# Mutating a minibinder against a TetR-like protein

The target is a TetR-like C-terminal domain-containing protein from Actinomycetes.

Target sequence: MRDSSIYRRWGTRENLIVEALLAYSEETLPPPDTGTLHGDLTAFAIELADYLATPLGGALARSMALISDSPEIEAARNTFWANRFSKIRPLITRAVDRGELPAGTDARQALELLIAPLHFRALLTRTPTTPADAHRLATLVTRALQTQDR

Starting binder sequence: NPFSDEEFRRLFEKLIDFLKEVESGSPEDEEEIEEKEENLRAKFAEFRERNPGSGELADLFEFILDEVMQ

This is the structural model for those sequences.
């Protein structure tokens, strides 16, 4: 075992953690499908805020924010987010298909507008986001996406 | 001697399951929770000893546990 199998073994362990974190995230924060953009963003924002407020959800989010000198850990973090955004992207693409958003809407950017403020409060200011705050955020993001570049 | 990929997966899953149990809120016996935590930390120590190249992963497991249990 003196060839690429050593590298495969290192990547495999980090990828097993990513697999487990993705499974937990999908179990806990499935993408909603309410039939409207606003309904989906509102439901997701409330659920994400609640998740980040739990001891485990908060701890996992903080662990993802840790800086590491390990390229394997950094690659695993990037892999986690790429997969997570792919799983929640239908929130945006279904809204485009329904005609609620322009065909050129950047789904990753749209979702980041929603989730970044929630993570900022959970990770940096450490202040709770109430369901009402999450609802207001979702309303603002919905309006911003629907009024962008015409 | 190192943990297999399956043993590693089970260790992380055991951590997450324990923490879900803590969060769901009614272990009737605080001593039972403390014992489970001690057993889990002993497993982390065993993992670190058997897998000397995985220190950062062991640190990650300890970090997650510490953040929830403090």
């Amino acid at each position: 075992m003196r060839d690429s199998s050593i590298y495969r073994r290192w990547g495999t362990r980090e990828n097993l953690i990513v697999e487990a974190l993705l499974a937990y995230s999908e179990e806990t924060l499935p993408p909603p499908d309410t039939g409207t953009l606003h309904g989906d963003l509102t439901a997701f924002a409330i659920e994400l805020a609640d998740y980040l407020a739990t001891p485990l959800g908060g701890a996992l989010a903080r662990s993802m924010a840790l800086i590491s000198d390990s390229p394997e850990i950094e690659a695993a973090r990037n892999t986690f987010w790429a997969n997570r955004f792919s799983k929640i992207r239908p929130l945006i693409t279904r809204a485009v298909d329904r005609g609620e958003l322009p065909a050129g809407t950047d789904a990753r950017q749209a979702l980041e507008l929603l989730i970044a403020p929630l993570h900022f409060r959970a990770l940096l200011t450490r202040t709770p986001t109430t369901p009402a705050d999450a609802h207001r955020l979702a309303t603002l993001v919905t309006r911003a996406l629907q009024t962008q570049d015409r | 001697n190192p943990f297999s990929d399956e043993e590693f997966r089970r260790l992380f899953e055991k951590l997450i399951d324990f923490l879900k149990e803590v969060e769901s809120g009614s272990p009737e016996d605080e001593e039972e929770i403390e014992e489970k935590e001690e057993n889990l930390r002993a497993k982390f120590a065993e993992f670190r000893e058997r897998n000397p190249g995985s220190g950062e992963l062991a640190d990650l497991f300890e970090f997650i546990l510490d953040e929830v249990m403090q």

All structures and binding effects described here come from computational predictions rather than measurements.

1. The predicted interaction between the target and the L19→R mutant suffers badly. In helix 1 of the starting binder, L19 rests against target L56, but with arginine there the model finds no reliable binding mode. A charged side chain probably fits poorly against this hydrophobic spot. The starting design remains the parent sequence, the best so far and the one each new mutant is built on.

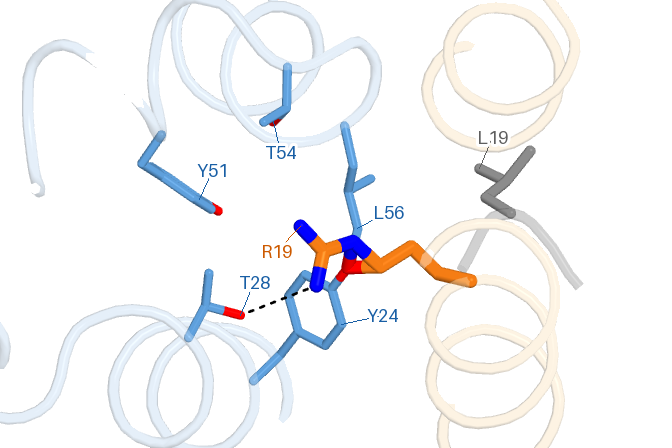
L19→R near target Y24, Y51 and L56, with the old side chain in gray, the new one in orange and target residues in blue. Dashes in these pictures mark polar contacts in a single prediction; the text goes by what most predictions agree on, which may be fewer bonds.

2. The L57→V/F63→E/I64→F mutations severely compromise predicted affinity. All are in helix 3, where binder F63 lies against target R62, S63 and L66, binder I64 meets target L60 and S63, and binder L57 only grazes the surface. The mutant cannot be placed with confidence. Losing a ring at 63 or crowding position 64 could be responsible, but the effects cannot be separated.

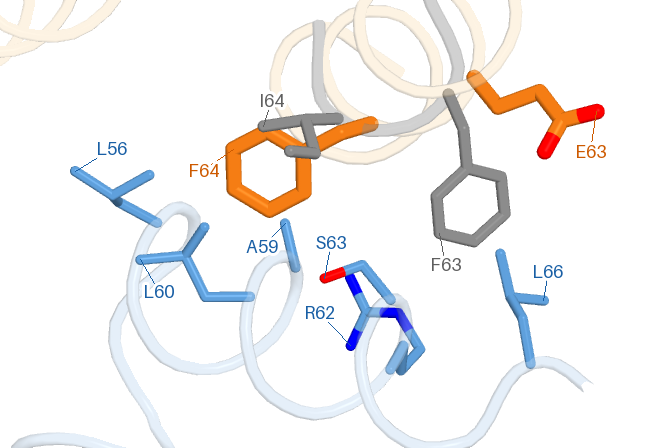
I64→F and F63→E overlaid on the parent's pose, near target L60, R62, S63 and L66.

3. Swapped into the parent sequence, E23→L/L60→S/F63→K greatly impairs modelled binding. Binder E23, in helix 1, touches target P55 and L56 and hydrogen-bonds to the latter's backbone, which a leucine side chain cannot do. The other mutations make helix 3 more polar, at the lightly engaged L60 and the well-packed F63. No convincing complex emerges, and any of these changes could contribute.

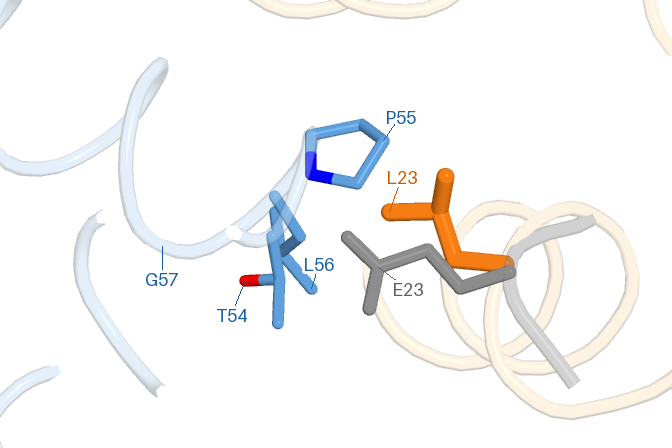
E23→L overlaid on the parent's pose, beside target T54, P55, L56 and G57.

4. In the computational screen, E23→M is predicted to weaken binding sharply. This time a change at binder position 23 is enough by itself to leave the docking uncertain. Methionine has roughly the reach of glutamate but lacks its oxygen atoms, which suggests that the hydrogen bond to the backbone of target L56 matters more than extra hydrophobic surface.

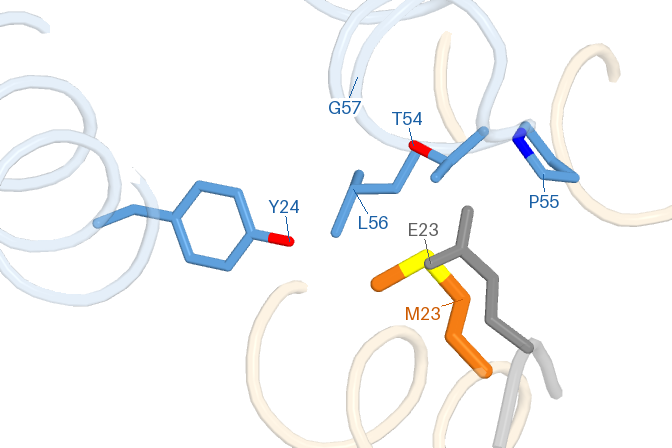
E23→M beside target Y24, P55 and L56.

5. The F8→E mutant is expected to bind far less tightly than the parent sequence. Binder F8, in helix 1, nestles against target R13, L16 and I17, and the mutant has no dependable placement. Although glutamate could in principle pair with the arginine, it is probably a poor substitute for a ring that also covers leucine and isoleucine.

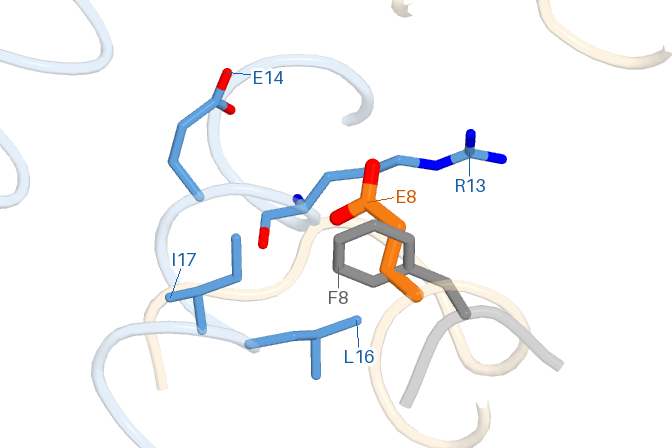
F8→E overlaid on the parent's pose, near target R13, L16 and I17.

6. E13→F/E23→Q/L57→F is likely an improvement in predicted binding. Binder E13 has no stable partner, whereas F13 reaches target A20. Binder Q23 preserves the packing on target P55 and L56 and the backbone hydrogen bond, so a negative charge seems unnecessary there. In helix 3, binder F57 turns a glancing contact into firm packing against target R13, I17 and I73. No single mutation can take the credit, and all three pass into the new parent sequence.

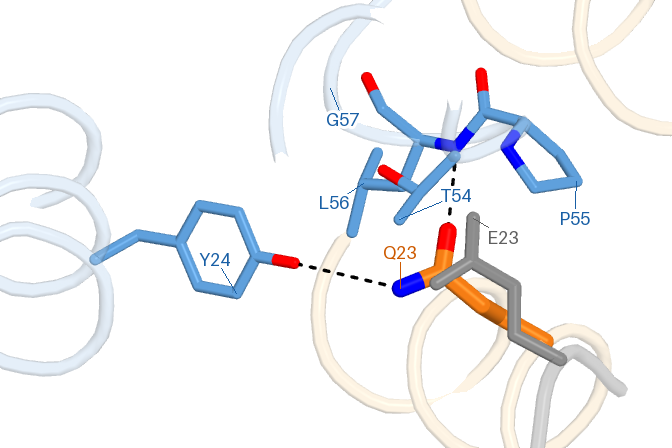
E23→Q beside target T54, P55 and L56.

7. The modelled interaction between the target and the F8→I mutant suffers greatly. Binder I8 still meets target R13 and I17, but it no longer reaches target L16. Being hydrophobic is apparently not enough here: the shorter, branched side chain seems unable to cover the surface that the phenylalanine ring spans.

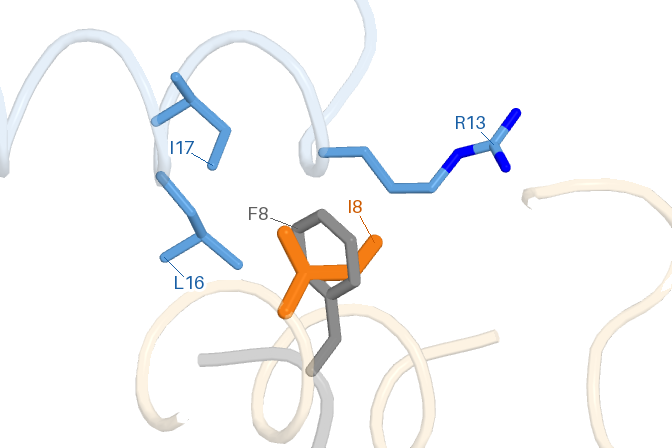
F8→I with target R13, L16 and I17.

8. The E35→R mutation leaves predicted affinity about where it was. Binder position 35 lies in helix 2, and neither side chain makes lasting contact with the target, which is probably why even a charge reversal matters so little. The parent sequence keeps E35.

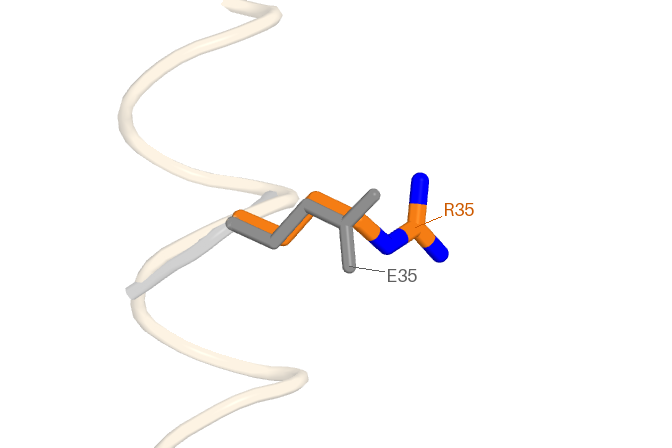
E35→R, with no target residue close enough to be drawn.

9. Introduced into the parent sequence, Q23→I strongly impairs predicted binding. The binder no longer settles into a well-defined position. Like methionine before it, isoleucine cannot replace the side-chain hydrogen bond to the backbone of target L56. The hydrophobic neighbors make this site look suited to a nonpolar residue, yet it appears to need a polar tip.

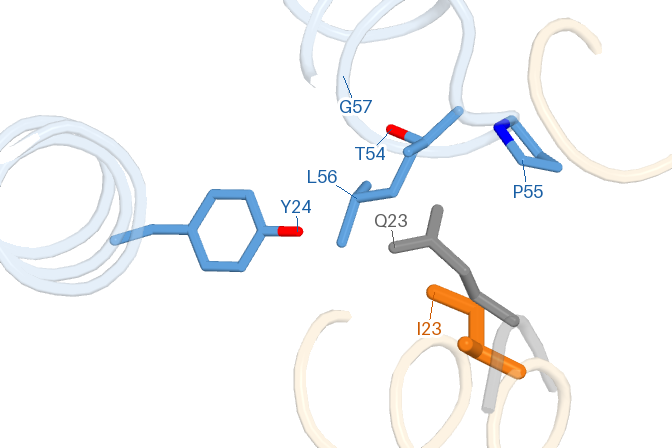
Q23→I overlaid on the parent's pose, beside target P55 and L56.

10. E67→R is predicted to weaken binding by a wide margin. Binder E67, in helix 3, leans on target A59 and forms a salt bridge with target R62. The mutant yields no trustworthy complex, plausibly because an attractive pair of charges becomes a repulsive one. The same swap was harmless at position 35, where the glutamate has no target partner.

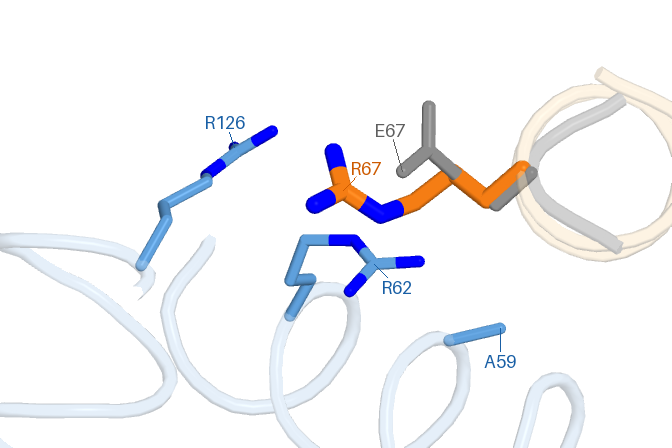
E67→R overlaid on the parent's pose, near target A59, R62 and R126.

11. The F8→I/G53→D/S54→Q mutant is computed to bind much less tightly than the parent sequence. In the binder loop before helix 3, D53 makes no steady target contact, while Q54 packs against target R13, which serine only brushed. Binder I8 again loses target L16, and binder F12 also loses its contact with target I17. Since F8→I was very damaging alone, it is the likeliest cause, and the value of the loop mutations cannot be read from this mutant.

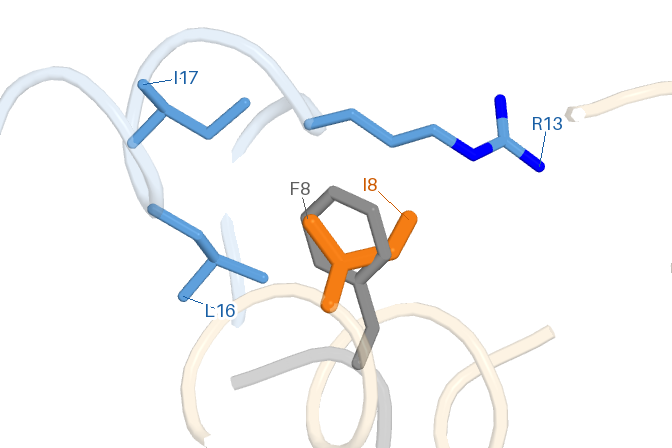
The F8→I mutation of the triple mutant, with target R13, L16 and I17.

12. F8→Q is likely a major setback for modelled binding. Without the ring against target R13, L16 and I17, the binder's placement is again uncertain. Glutamine is neutral, so the earlier trouble with glutamate was probably more than a matter of charge. Every replacement tried points to a need for a large, flat, nonpolar side chain.

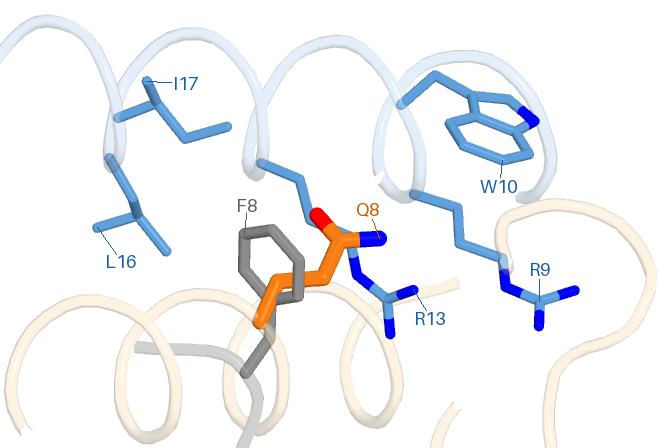
F8→Q overlaid on the parent's pose, near target W10, R13, L16 and I17.

13. The predicted interaction between the target and the F13→L mutant benefits. Binder F13 sits against target A20, whereas leucine only skims it, so the contacts alone do not explain the gain. One possibility is that a smaller side chain lets helix 1 seat more comfortably. L13 joins the parent sequence.

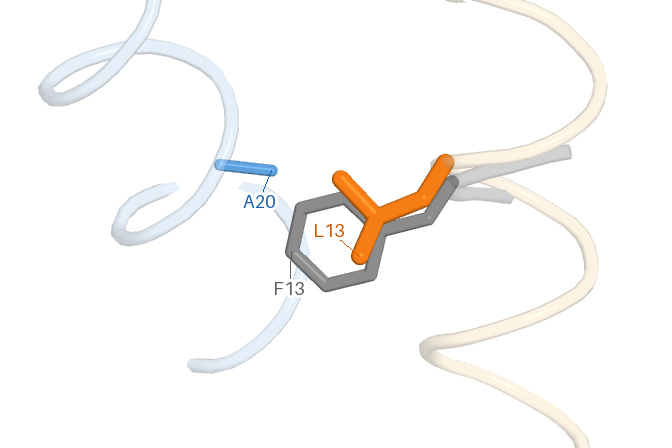
F13→L opposite target A20.

14. The E56→L/L60→F/I64→R mutations heavily compromise computed affinity. In helix 3, binder E56 hydrogen-bonds to target S70 and packs against it and target I73, though it also lies near the like-charged target E72. Leucine would remove that possible repulsion along with the hydrogen bond. Binder F60 adds bulk at a site of light contact, and binder R64 puts a charge where isoleucine met target L60 and S63. With no reliable structure for the complex, the blame cannot be divided.

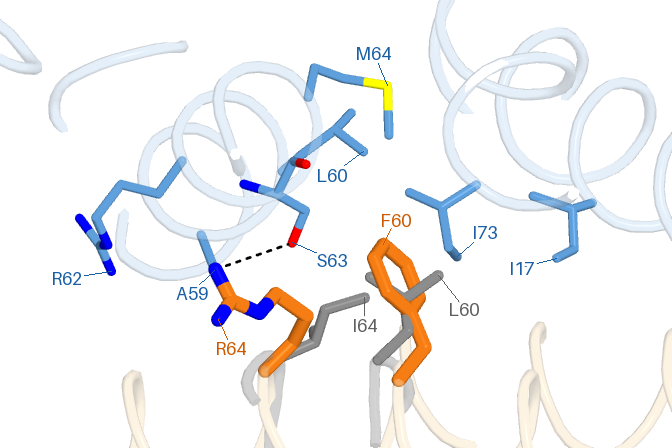
I64→R and L60→F near target I17, L60, S63 and I73.

15. Swapped into the parent sequence alone, S54→Q boosts predicted binding. Serine in this binder loop has no steady hold on the target, while the longer glutamine hydrogen-bonds to target R13, a plausible source of the gain. In mutant 11, any such benefit was probably masked by F8→I. Q54 is carried forward.

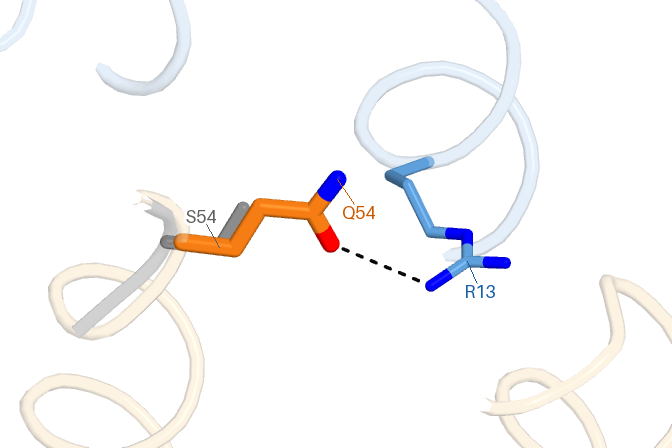
S54→Q beside target R13.

16. In the screen, F61→M is predicted to weaken binding. Binder F61, in helix 3, presses against target I17, and methionine does not maintain that contact. A flexible chain seems to fill this space less well than a rigid ring, although both are hydrophobic. The parent sequence keeps F61.

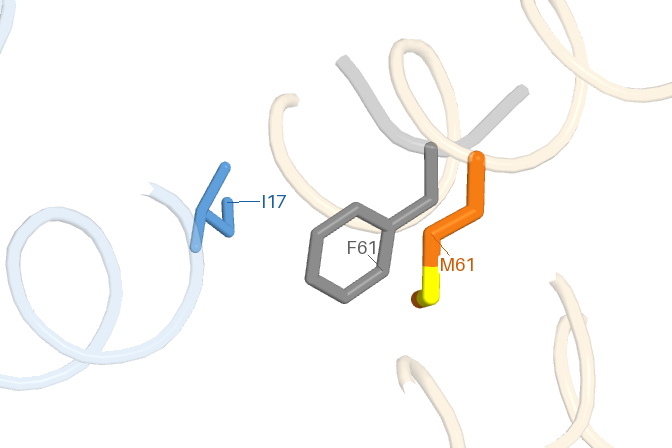
F61→M beside target I17.

17. The L13→F mutant is expected to bind less tightly than the parent sequence. Restoring phenylalanine restores the packing on target A20, yet leucine is again preferred, now with binder Q54 present. The contacts offer no clear reason, a reminder that more contact need not make a better design. L13 stays.

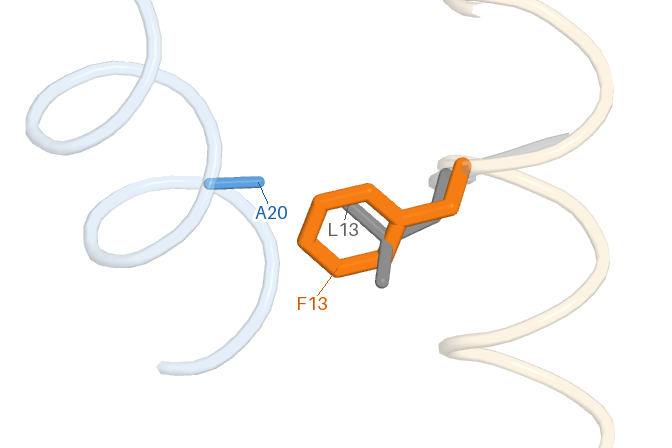
L13→F opposite target A20.

The best design overall is mutant 15, which carries E13→L/E23→Q/S54→Q/L57→F relative to the start. It is predicted to bind far better than the starting design, and its interface is modelled with confidence.

Final binder sequence: NPFSDEEFRRLFLKLIDFLKEVQSGSPEDEEEIEEKEENLRAKFAEFRERNPGQGEFADLFEFILDEVMQ

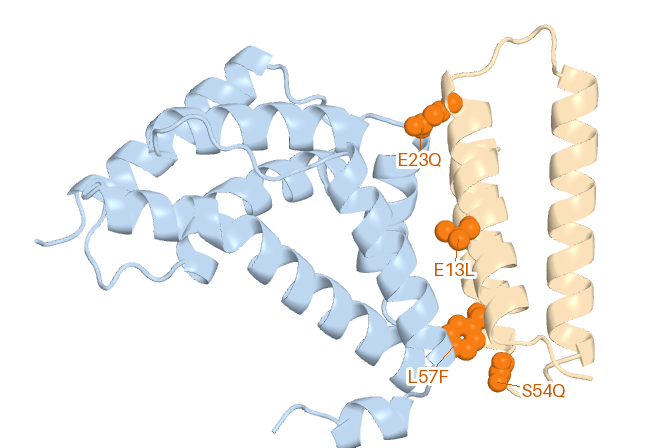
The final complex, with the target in pale blue, the binder in pale orange and the side chains that differ from the start as orange spheres.

The predictions favor a binder that surrounds target I17 with aromatic rings, here F8, F12, F57 and F61. Binder F8 tolerates none of the replacements tried, and F61 outperforms methionine, while F57 was only introduced alongside other mutations. A second hydrophobic patch, around target L56 and L60, is covered by binder I16, L19, I64 and V68, with binder F63 reaching target L66. Of these, only L19 was tested alone.

The predictions also favor well-placed polar groups around that core: binder Q23 hydrogen-bonding to the backbone of target L56, binder Q54 reaching target R13, and binder E67 pairing with target R62. Salt bridges from binder D5, R9 and K20 to target R13, E19 and E27, respectively, appear in the final model but are untested.

On the binder, the models argue against hydrophobic residues at position 23, arginine at 19 or 67, and giving up the rings at 8 or 61. At position 13, opposite target A20, they prefer leucine to the bulkier phenylalanine.